The target is a bacterial VOC family protein.

Target sequence: MGDAIGTVGAVVINVADYEAEKAFWGAFLGTGILREFPGICWFEPQHEGGVCVALQQSDAPGDTGGRVHLDTGVADIAEARARIEELGGSHVEDHEIMGFRWAIMADPEGNRFCIASGEG

Starting nanobody, numbered sequentially along the chain rather than by an antibody scheme: EVQLVESGGGLVQPGGSLRLSCAASGSTISDYFNAWYRQAPGKGRELVAGIGRRGSTDYADSVKGRFTISRDNAKNTLYLQMNSLRPEDTAVYYCAFGFYKSGSGVEFAYWGQGTLVTVSS

Structure prediction before any mutation:
């Protein structure tokens, strides 16, 4: 059993027609909305401990960061970044606002994913 | 619909104090990242203070120790207590509510109309 660097919290799907995609995924998943803001929602997990499917509106889905990406949680962003880089990943950019911190990382083939800390 | 209305601006002498308020309707203030921005004549908007959904605060270096952001969830109101005011604090102050958008950061989608603060002798 390895010591995980992070935990997947959400699978984020970038969509152009937000309302149509929300209707489709709501029907497919059979769940309610956990949280929603303009142009972004998280569906409730289908079972306890499951990951969330999230939809995020984009004018050009697939151009930046791909059509689907993972949002993950880590204990400490700097420590996780160092471990990711040791594995052949790379850092794209850091963000912080009002105590919420996250980073965009890439795997060795350049697939982008997000890491965030502190909020659970 | 979300509406934000600022109040509390005015004319004050250097060294004085003001408390700005931002009354929100159509939303629960604690569901959002809340911020105060300001815009001086001829300049862009700059972040002054922010408070995260879980209550973490952050401040521009120029106002640390002088300004305090807070919110009252029962009144659905955001505050900015401004002490030791200086002429360079003169600006239109805006409240803004934002949310996290993965891959893009926090997006401030809702803004008030602004309240003018003038610091001069």
């Amino acid at each position: 059993m390895g010591d995980a660097i992070g935990t997947v919290g959400a699978v984020v799907i970038n969509v152009a027609d937000y309302e149509a995609e929300k209707a489709f995924w709501g029907a497919f998943l059979g769940t309610g909305i956990l949280r929603e803001f303009p142009g972004i929602c998280w569906f409730e997990p289908q079972h306890e401990g499951g990951v969330c499917v999230a939809l995020q509106q984009s004018d050009a889905p697939g151009d930046t960061g791909g059509r689907v990406h993972l949002d993950t949680g880590v204990a400490d962003i700097a420590e996780a970044r160092a471990r990711i880089e040791e594995l052949g990943g790379s850092h794209v950019e850091d963000h912080e606002i009002m105590g919420f911190r996250w980073a965009i990382m890439a795997d060795p083939e350049g697939n982008r994913f997000c890491i965030a800390s502190g909020e659970g | 619909e979300v509406q934000l209305v600022e109040s509390g601006g005015g004319l004050v002498q250097p060294g004085g104090s003001l408390r700005l308020s931002c009354a929100a309707s159509g939303s629960t203030i604690s569901d959002y990242f809340n911020a105060w921005y300001r815009q001086a004549p001829g300049k862009g908007r700059e972040l002054v203070a922010g408070i995260g959904r879980r209550g973490s605060t952050d401040y521009a270096d120029s106002v640390k120790g002088r300004f305090t952001i807070s919110r009252d969830n029962a009144k659905n109101t955001l505050y900015l207590q401004m002490n030791s005011l200086r002429p360079e604090d003169t600006a239109v102050y805006y409240c803004a509510f934002g949310f996290y958008k993965s891959g893009s950061g926090v997006e401030f989608a809702y803004w008030g109309q602004g309240t003018l603060v003038t610091v001069s002798s």

Every structure and outcome here is a computed prediction, and none comes from an experiment.

## Design 1: G103S

Is predicted binding diminished in the G103S variant? No, it is about the same. G103, in the binder's CDR3, only grazes target E93, I104 and C114, and serine merely brushes target Q56 instead. One faint contact seems as good as another, and the starting nanobody remains the parent, the best design so far.

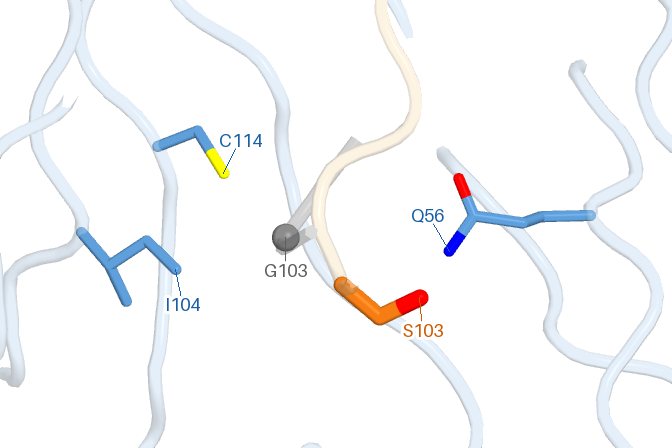
G103S near target Q56, I104 and C114, with the old side chain gray, the new one orange and target residues blue. Here and below, any dashes link polar atoms that lie close in one sampled model; a bond that most other predictions lack is treated as absent in the text.

## Design 2: S102F

In which direction does S102F push predicted binding? Upward. In CDR3, S102 hydrogen-bonds to target H69 and D71, and through its backbone to target Q56. Phenylalanine keeps the backbone bond and trades the other two for a seat against target H69, I104, F113 and C114. Covering this largely nonpolar patch is probably worth more than the serine's bonds.

Elsewhere, binder Y100 gains a hydrogen bond to target H95, and binder D31 and L47 reach target R35 and I97, while some contact with target M98 and P38 is lost. S102F joins the parent.

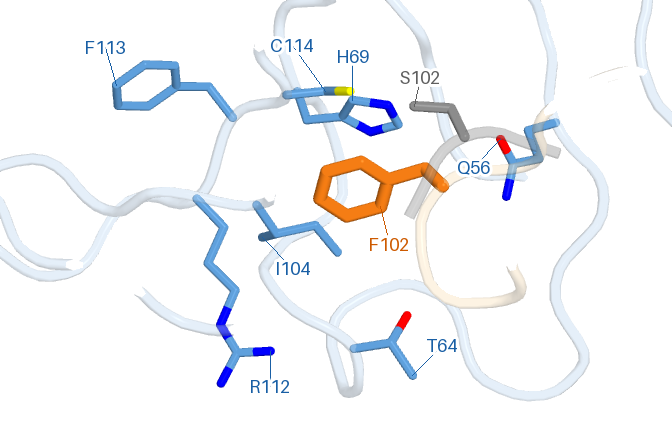
S102F among target Q56, H69, I104, F113 and C114.

## Design 3: G105E

May I ask whether G105E is bad news for predicted binding? Yes, it is. G105 in CDR3 lies lightly against target H95, and glutamate does no more than skim H95 and neighboring W102. Meanwhile, the binder loses the hydrogen bonds from Y100 to target H95 and from D58 to the backbone of target G99, along with the contact between its S56 and target F100. The side chain appears to unsettle the interface without contributing to it, and glycine stays.

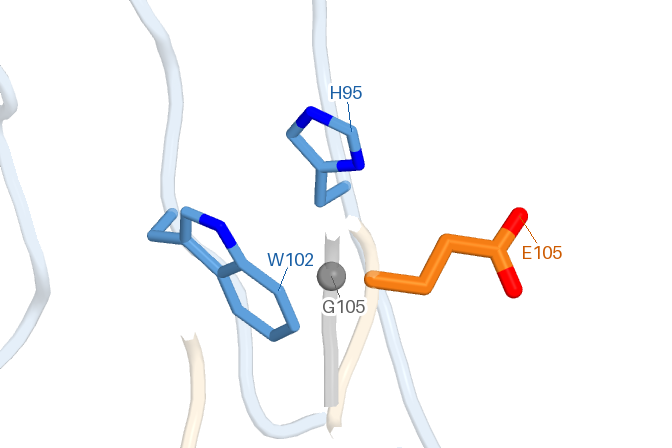
G105E beside target H95 and W102.

## Design 4: S56R

True or false: relative to the parent, S56R is expected to favor binding. True. S56, in CDR2, rests against target F100 and E119. Arginine still touches both and adds a hydrogen bond to the backbone of target G99. Its long chain can lie along an aromatic ring while its tip donates hydrogen bonds, which plausibly explains the gain. Binder F99 also recovers contact with target P38, though binder R54 leaves target G118. S56R is carried forward.

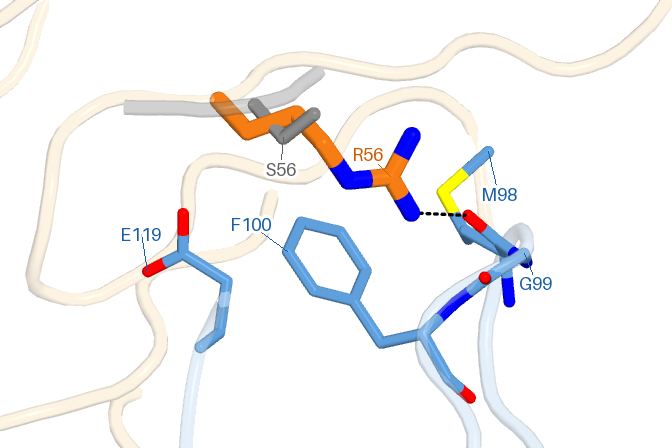
S56R with target M98, G99, F100 and E119.

## Design 5: Y100F

In what direction, if any, would Y100F move modelled binding? Downward. The binder's Y100, in CDR3, sits against target H95, W102 and C114 and hydrogen-bonds to H95. Phenylalanine preserves the ring contacts but has no hydroxyl, so the bond disappears. With no other contact changing, that bond is the likely reason tyrosine does better. The parent keeps Y100.

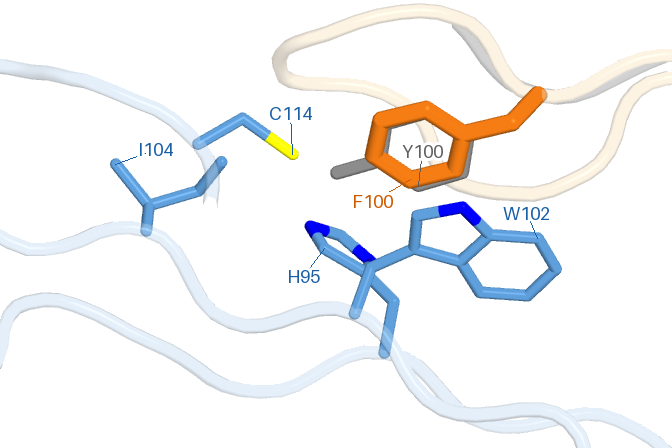
Y100F against target H95, W102 and C114.

## Design 6: Y100W

Is predicted binding diminished in the Y100W variant? Yes, greatly. Tryptophan still meets target W102 and C114, but it loses both the hydrogen bond and the ring contact that tyrosine makes with target H95. Nearby, binder F102 comes away from target F113. The larger double ring apparently cannot sit as tyrosine does, and it disturbs a neighbor too. Tyrosine stays.

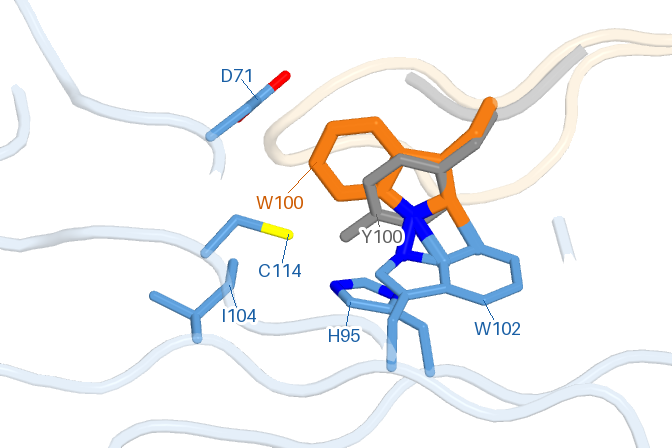
Y100W near target H95, W102, I104 and C114.

## Design 7: Y110G

In which direction does Y110G push computed binding? Sharply downward. Y110, at the end of CDR3, leans on target P38, a favorable pairing of an aromatic ring with proline. With glycine, the model cannot place the binder reliably, so there are no new contacts to read. Losing the ring may cost both that contact and some support for the loop. The parent is unchanged.

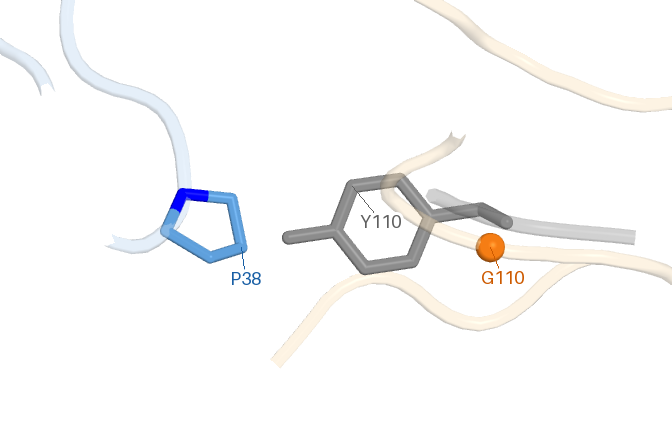
Y110G beside target P38.

## Design 8: G50R

Might G50R be bad news for predicted binding? Yes, very bad news. G50, at the start of CDR2, makes only glancing contact with target M98, and the arginine variant yields no trustworthy binding arrangement. A faint contact need not mean spare room: a long, charged side chain here may crowd the target's loop or the binder's own residues. G50 is retained.

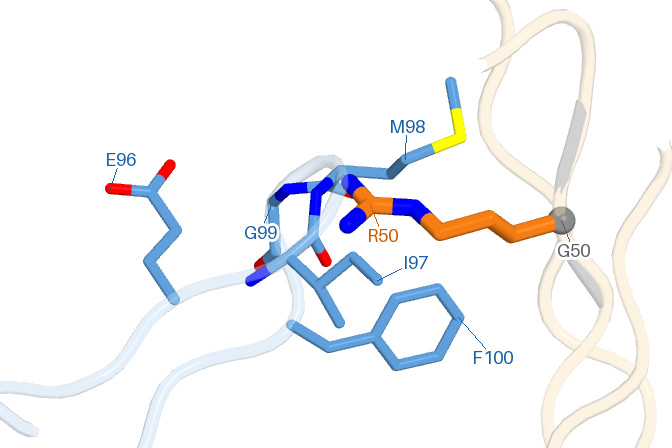
G50R, laid onto the parent's pose, near target I97, M98, G99 and F100.

## Design 9: G52R

True or false: G52R is predicted to favor binding over the parent. False; it strongly disfavors it. G52 in CDR2 just brushes target F100 and E119. Arginine presses against that F100, as binder Y100 now does too, and binder F102 gains contact with target Q56. However, binder F33 and L47 both lose target I97, and binder D31 loses target R35. Making room for arginine seems to shift the binder off more useful contacts, and the substitution is dropped.

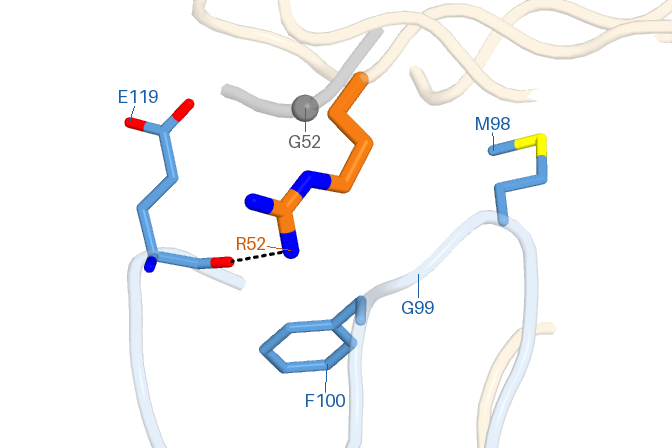
G52R with target M98, G99, F100 and E119.

## Design 10: G105L

In what direction, if any, would G105L move predicted binding? Steeply downward. Where the CDR3 glycine grazes target H95, leucine leaves the model unsure how the binder sits at all. Since charged glutamate and nonpolar leucine both hurt, the likelier problem is having a side chain here, whether for lack of space or because the loop needs glycine's flexibility. The parent stands.

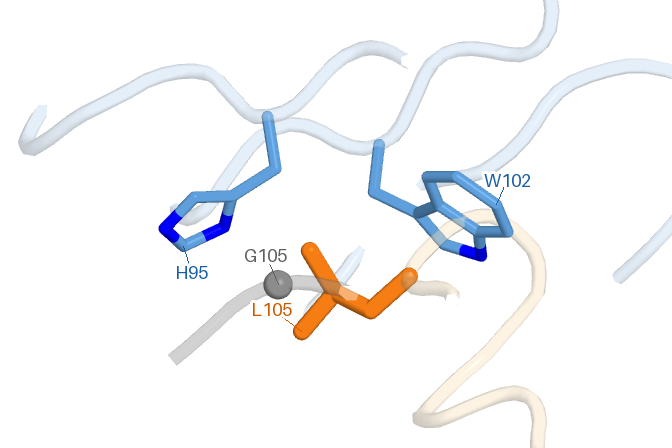
G105L, superimposed on the parent's pose, beside target H95 and W102.

## Design 11: G105D

Is modelled binding diminished in the G105D variant? Yes, it is. Aspartate turns glycine's slight touch on target H95 into a hydrogen bond. But binder Y100 loses both its own bond to H95 and its ring contact there, and a new contact between binder R53 and target G120 evidently does not compensate. A new hydrogen bond can be a poor bargain when it displaces an existing partner. Glycine stays again.

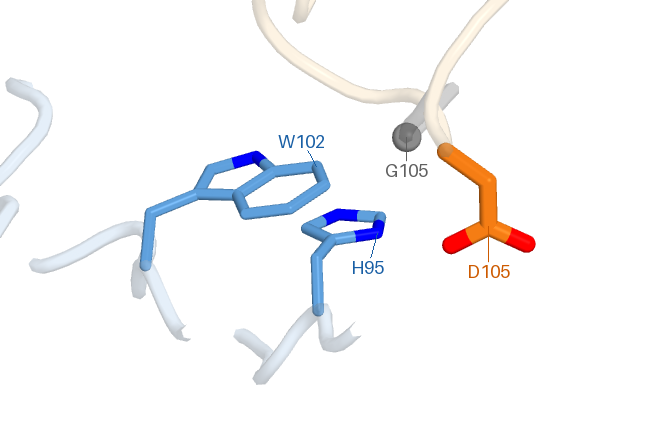
G105D next to target H95 and W102.

## Design 12: G103L

In which direction does G103L push predicted binding? Far downward. In the parent, this CDR3 glycine skims target E93, H95 and I104. Leucine settles against target G65, H69, I104 and C114, and binder F102 picks up target V12 and I40.

The cost appears across the interface: binder R56 loses its hold on target G99 and F100, binder D31 leaves target R35, and binder D58 comes close to the like charge of target E96. Because small serine is tolerated here, leucine's bulk probably forces the rearrangement. G103 remains.

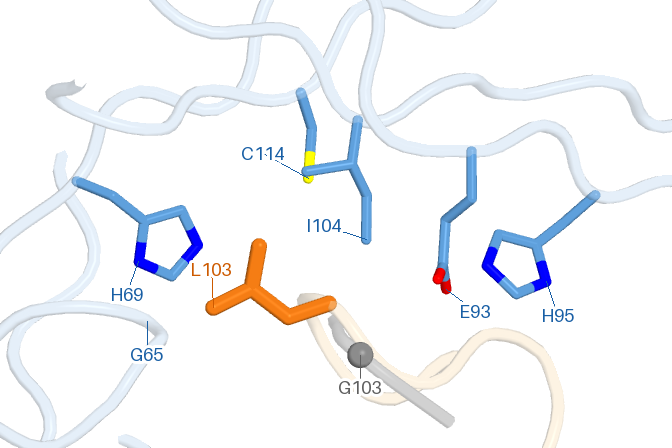
G103L among target G65, H69, E93, H95, I104 and C114.

## Design 13: F102N

Would you call F102N bad news for expected binding? Yes, seriously so. The parent's CDR3 phenylalanine nestles among target H69, I104, R112, F113 and C114, with its backbone bonded to target Q56. With asparagine, no dependable complex emerges. Like the original serine, asparagine is small and polar, and it presumably cannot cover this patch as a ring does. F102 is kept.

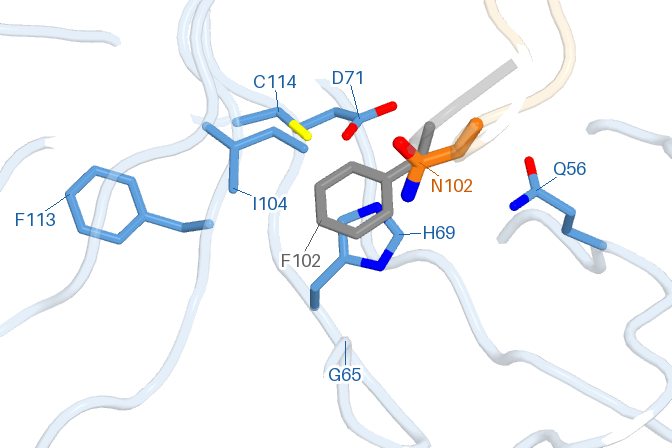
F102N near target Q56, H69, I104, F113 and C114.

## Design 14: F99S

True or false: compared with the parent, F99S is predicted to favor binding. True. F99 in CDR3 lies against target F37, P38 and I40, and serine keeps only F37. Its neighbors make up the difference. Binder K101 leaves target Q56 to lie along F37 and hydrogen-bond to the P38 backbone, while binder Y32 bonds to the backbone of target E36. The bulky ring may have been holding these residues away from the target. F99S enters the parent.

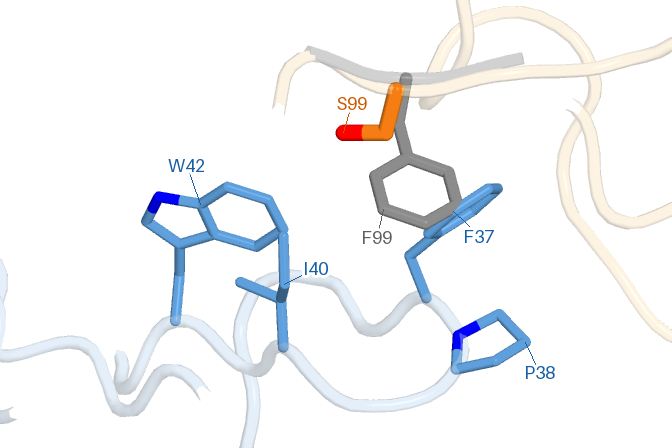
F99S with target F37, P38, I40 and W42.

## Design 15: T57Y

In what direction, if any, would T57Y move computed binding? In neither; it stays about where it is. T57, in CDR2, has only a marginal contact with target F100, and the same is true of tyrosine. The side chain probably points away from the interface, where an added ring has little to offer. The parent keeps threonine.

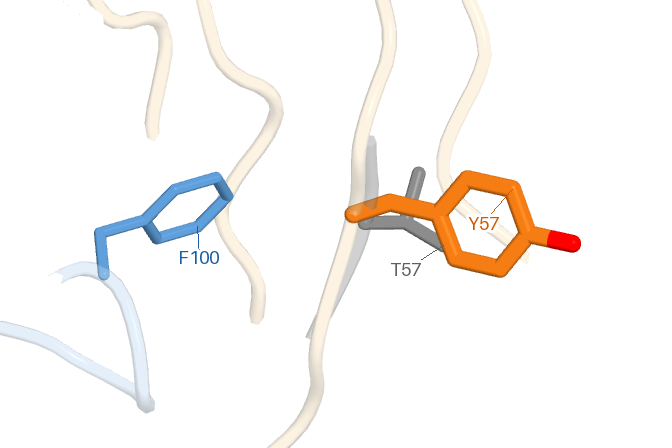
T57Y near target F100.

## Design 16: F33L

Is predicted binding diminished in the F33L variant? No, it is enhanced. F33, in CDR1, contacts target I97 and F100, and leucine holds on to F100 alone. The gain shows up in CDR2, where binder R53 forms hydrogen bonds with target G118 and E119, including one from backbone to backbone. A smaller side chain that is still nonpolar may let CDR2 settle against the end of the target chain. F33L is carried forward.

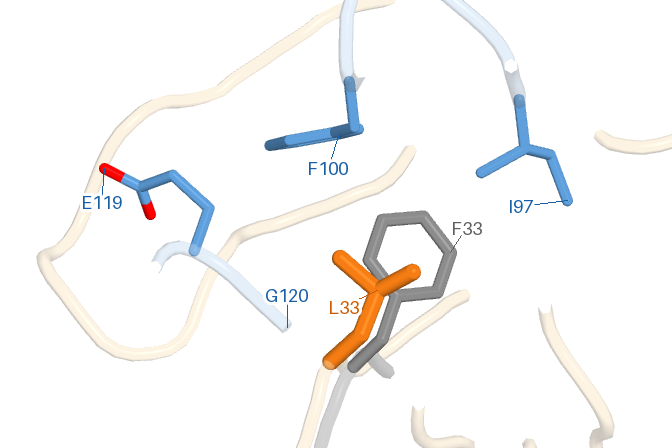
F33L with target I97, F100, E119 and G120.

## Design 17: Y100Q

In which direction does Y100Q push modelled binding? Downward, by a long way. In this parent, binder Y100 touches target H95 and W102, hydrogen-bonds to H95 and shares a backbone bond with target G120. Glutamine retains only the W102 contact. Binder R53 also loses its bonds to the backbone of target G118 and E119, although binder K101 gains target I40. Taken with phenylalanine and tryptophan, this suggests the site needs both a ring of the right size and a well-placed hydroxyl. Y100 stays.

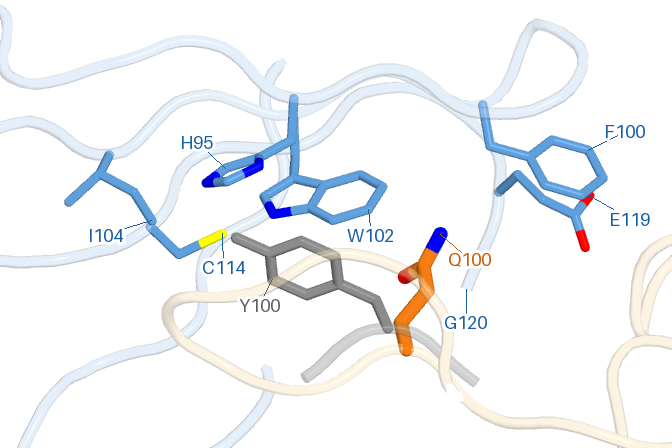
Y100Q among target H95, W102, E119 and G120.

## Design 18: G50D

Is G50D, if I may ask, bad news for predicted binding? Yes, severely. The CDR2 glycine sits just within reach of target M98 and F100, and with aspartate the model finds no convincing way to dock the binder. Arginine has the same effect, so the sign of the charge is unlikely to be the issue. Either bulk or any charge beside these nonpolar residues could be responsible. The parent is unchanged.

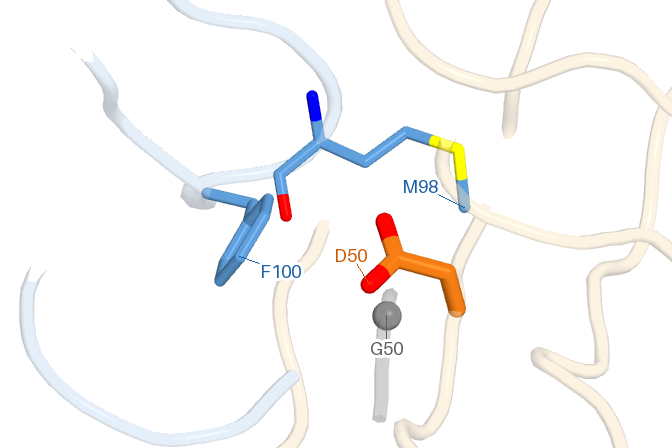
G50D near target M98 and F100.

## What the predictions favor

The best design overall combines S102F, S56R, F99S and F33L. It is predicted to bind far better than the starting nanobody, with a confidently modelled interface.

Final sequence: EVQLVESGGGLVQPGGSLRLSCAASGSTISDYLNAWYRQAPGKGRELVAGIGRRGRTDYADSVKGRFTISRDNAKNTLYLQMNSLRPEDTAVYYCAFGSYKFGSGVEFAYWGQGTLVTVSS

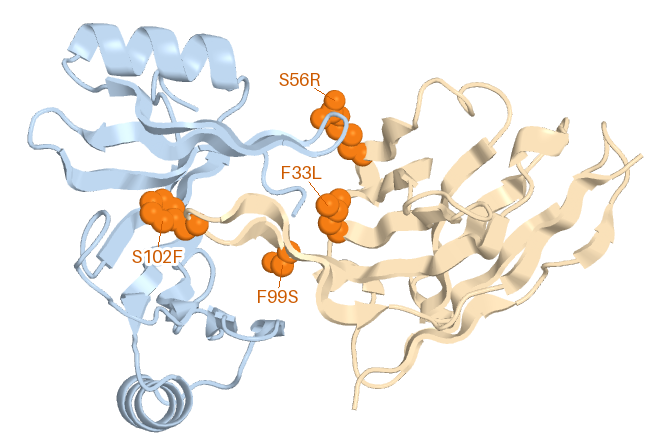
The final complex, with the target pale blue, the binder pale orange and the side chains that differ from the start as orange spheres.

The predictions favor three aromatic residues in CDR3: phenylalanine at 102 for the target patch around H69, I104, F113 and C114, tyrosine at 100 to meet target W102 and hydrogen-bond to H95, and tyrosine at 110 against target F37 and P38. In CDR2, they favor arginine at 56, lying along target F100 and reaching the G99 backbone, while binder residues 53 to 56 hydrogen-bond to the target's tail around E119. At binder positions 99 and 33, smaller serine and leucine do better than phenylalanine, apparently by letting neighbors bond to the target's backbone.

The predictions disfavor charged side chains in place of the binder's glycines at 50 and 52, every replacement tried at 105, and bulk at 103, where glycine or serine will do. Above all, they argue against adding a local contact at the expense of established ones, especially the bond between binder Y100 and target H95.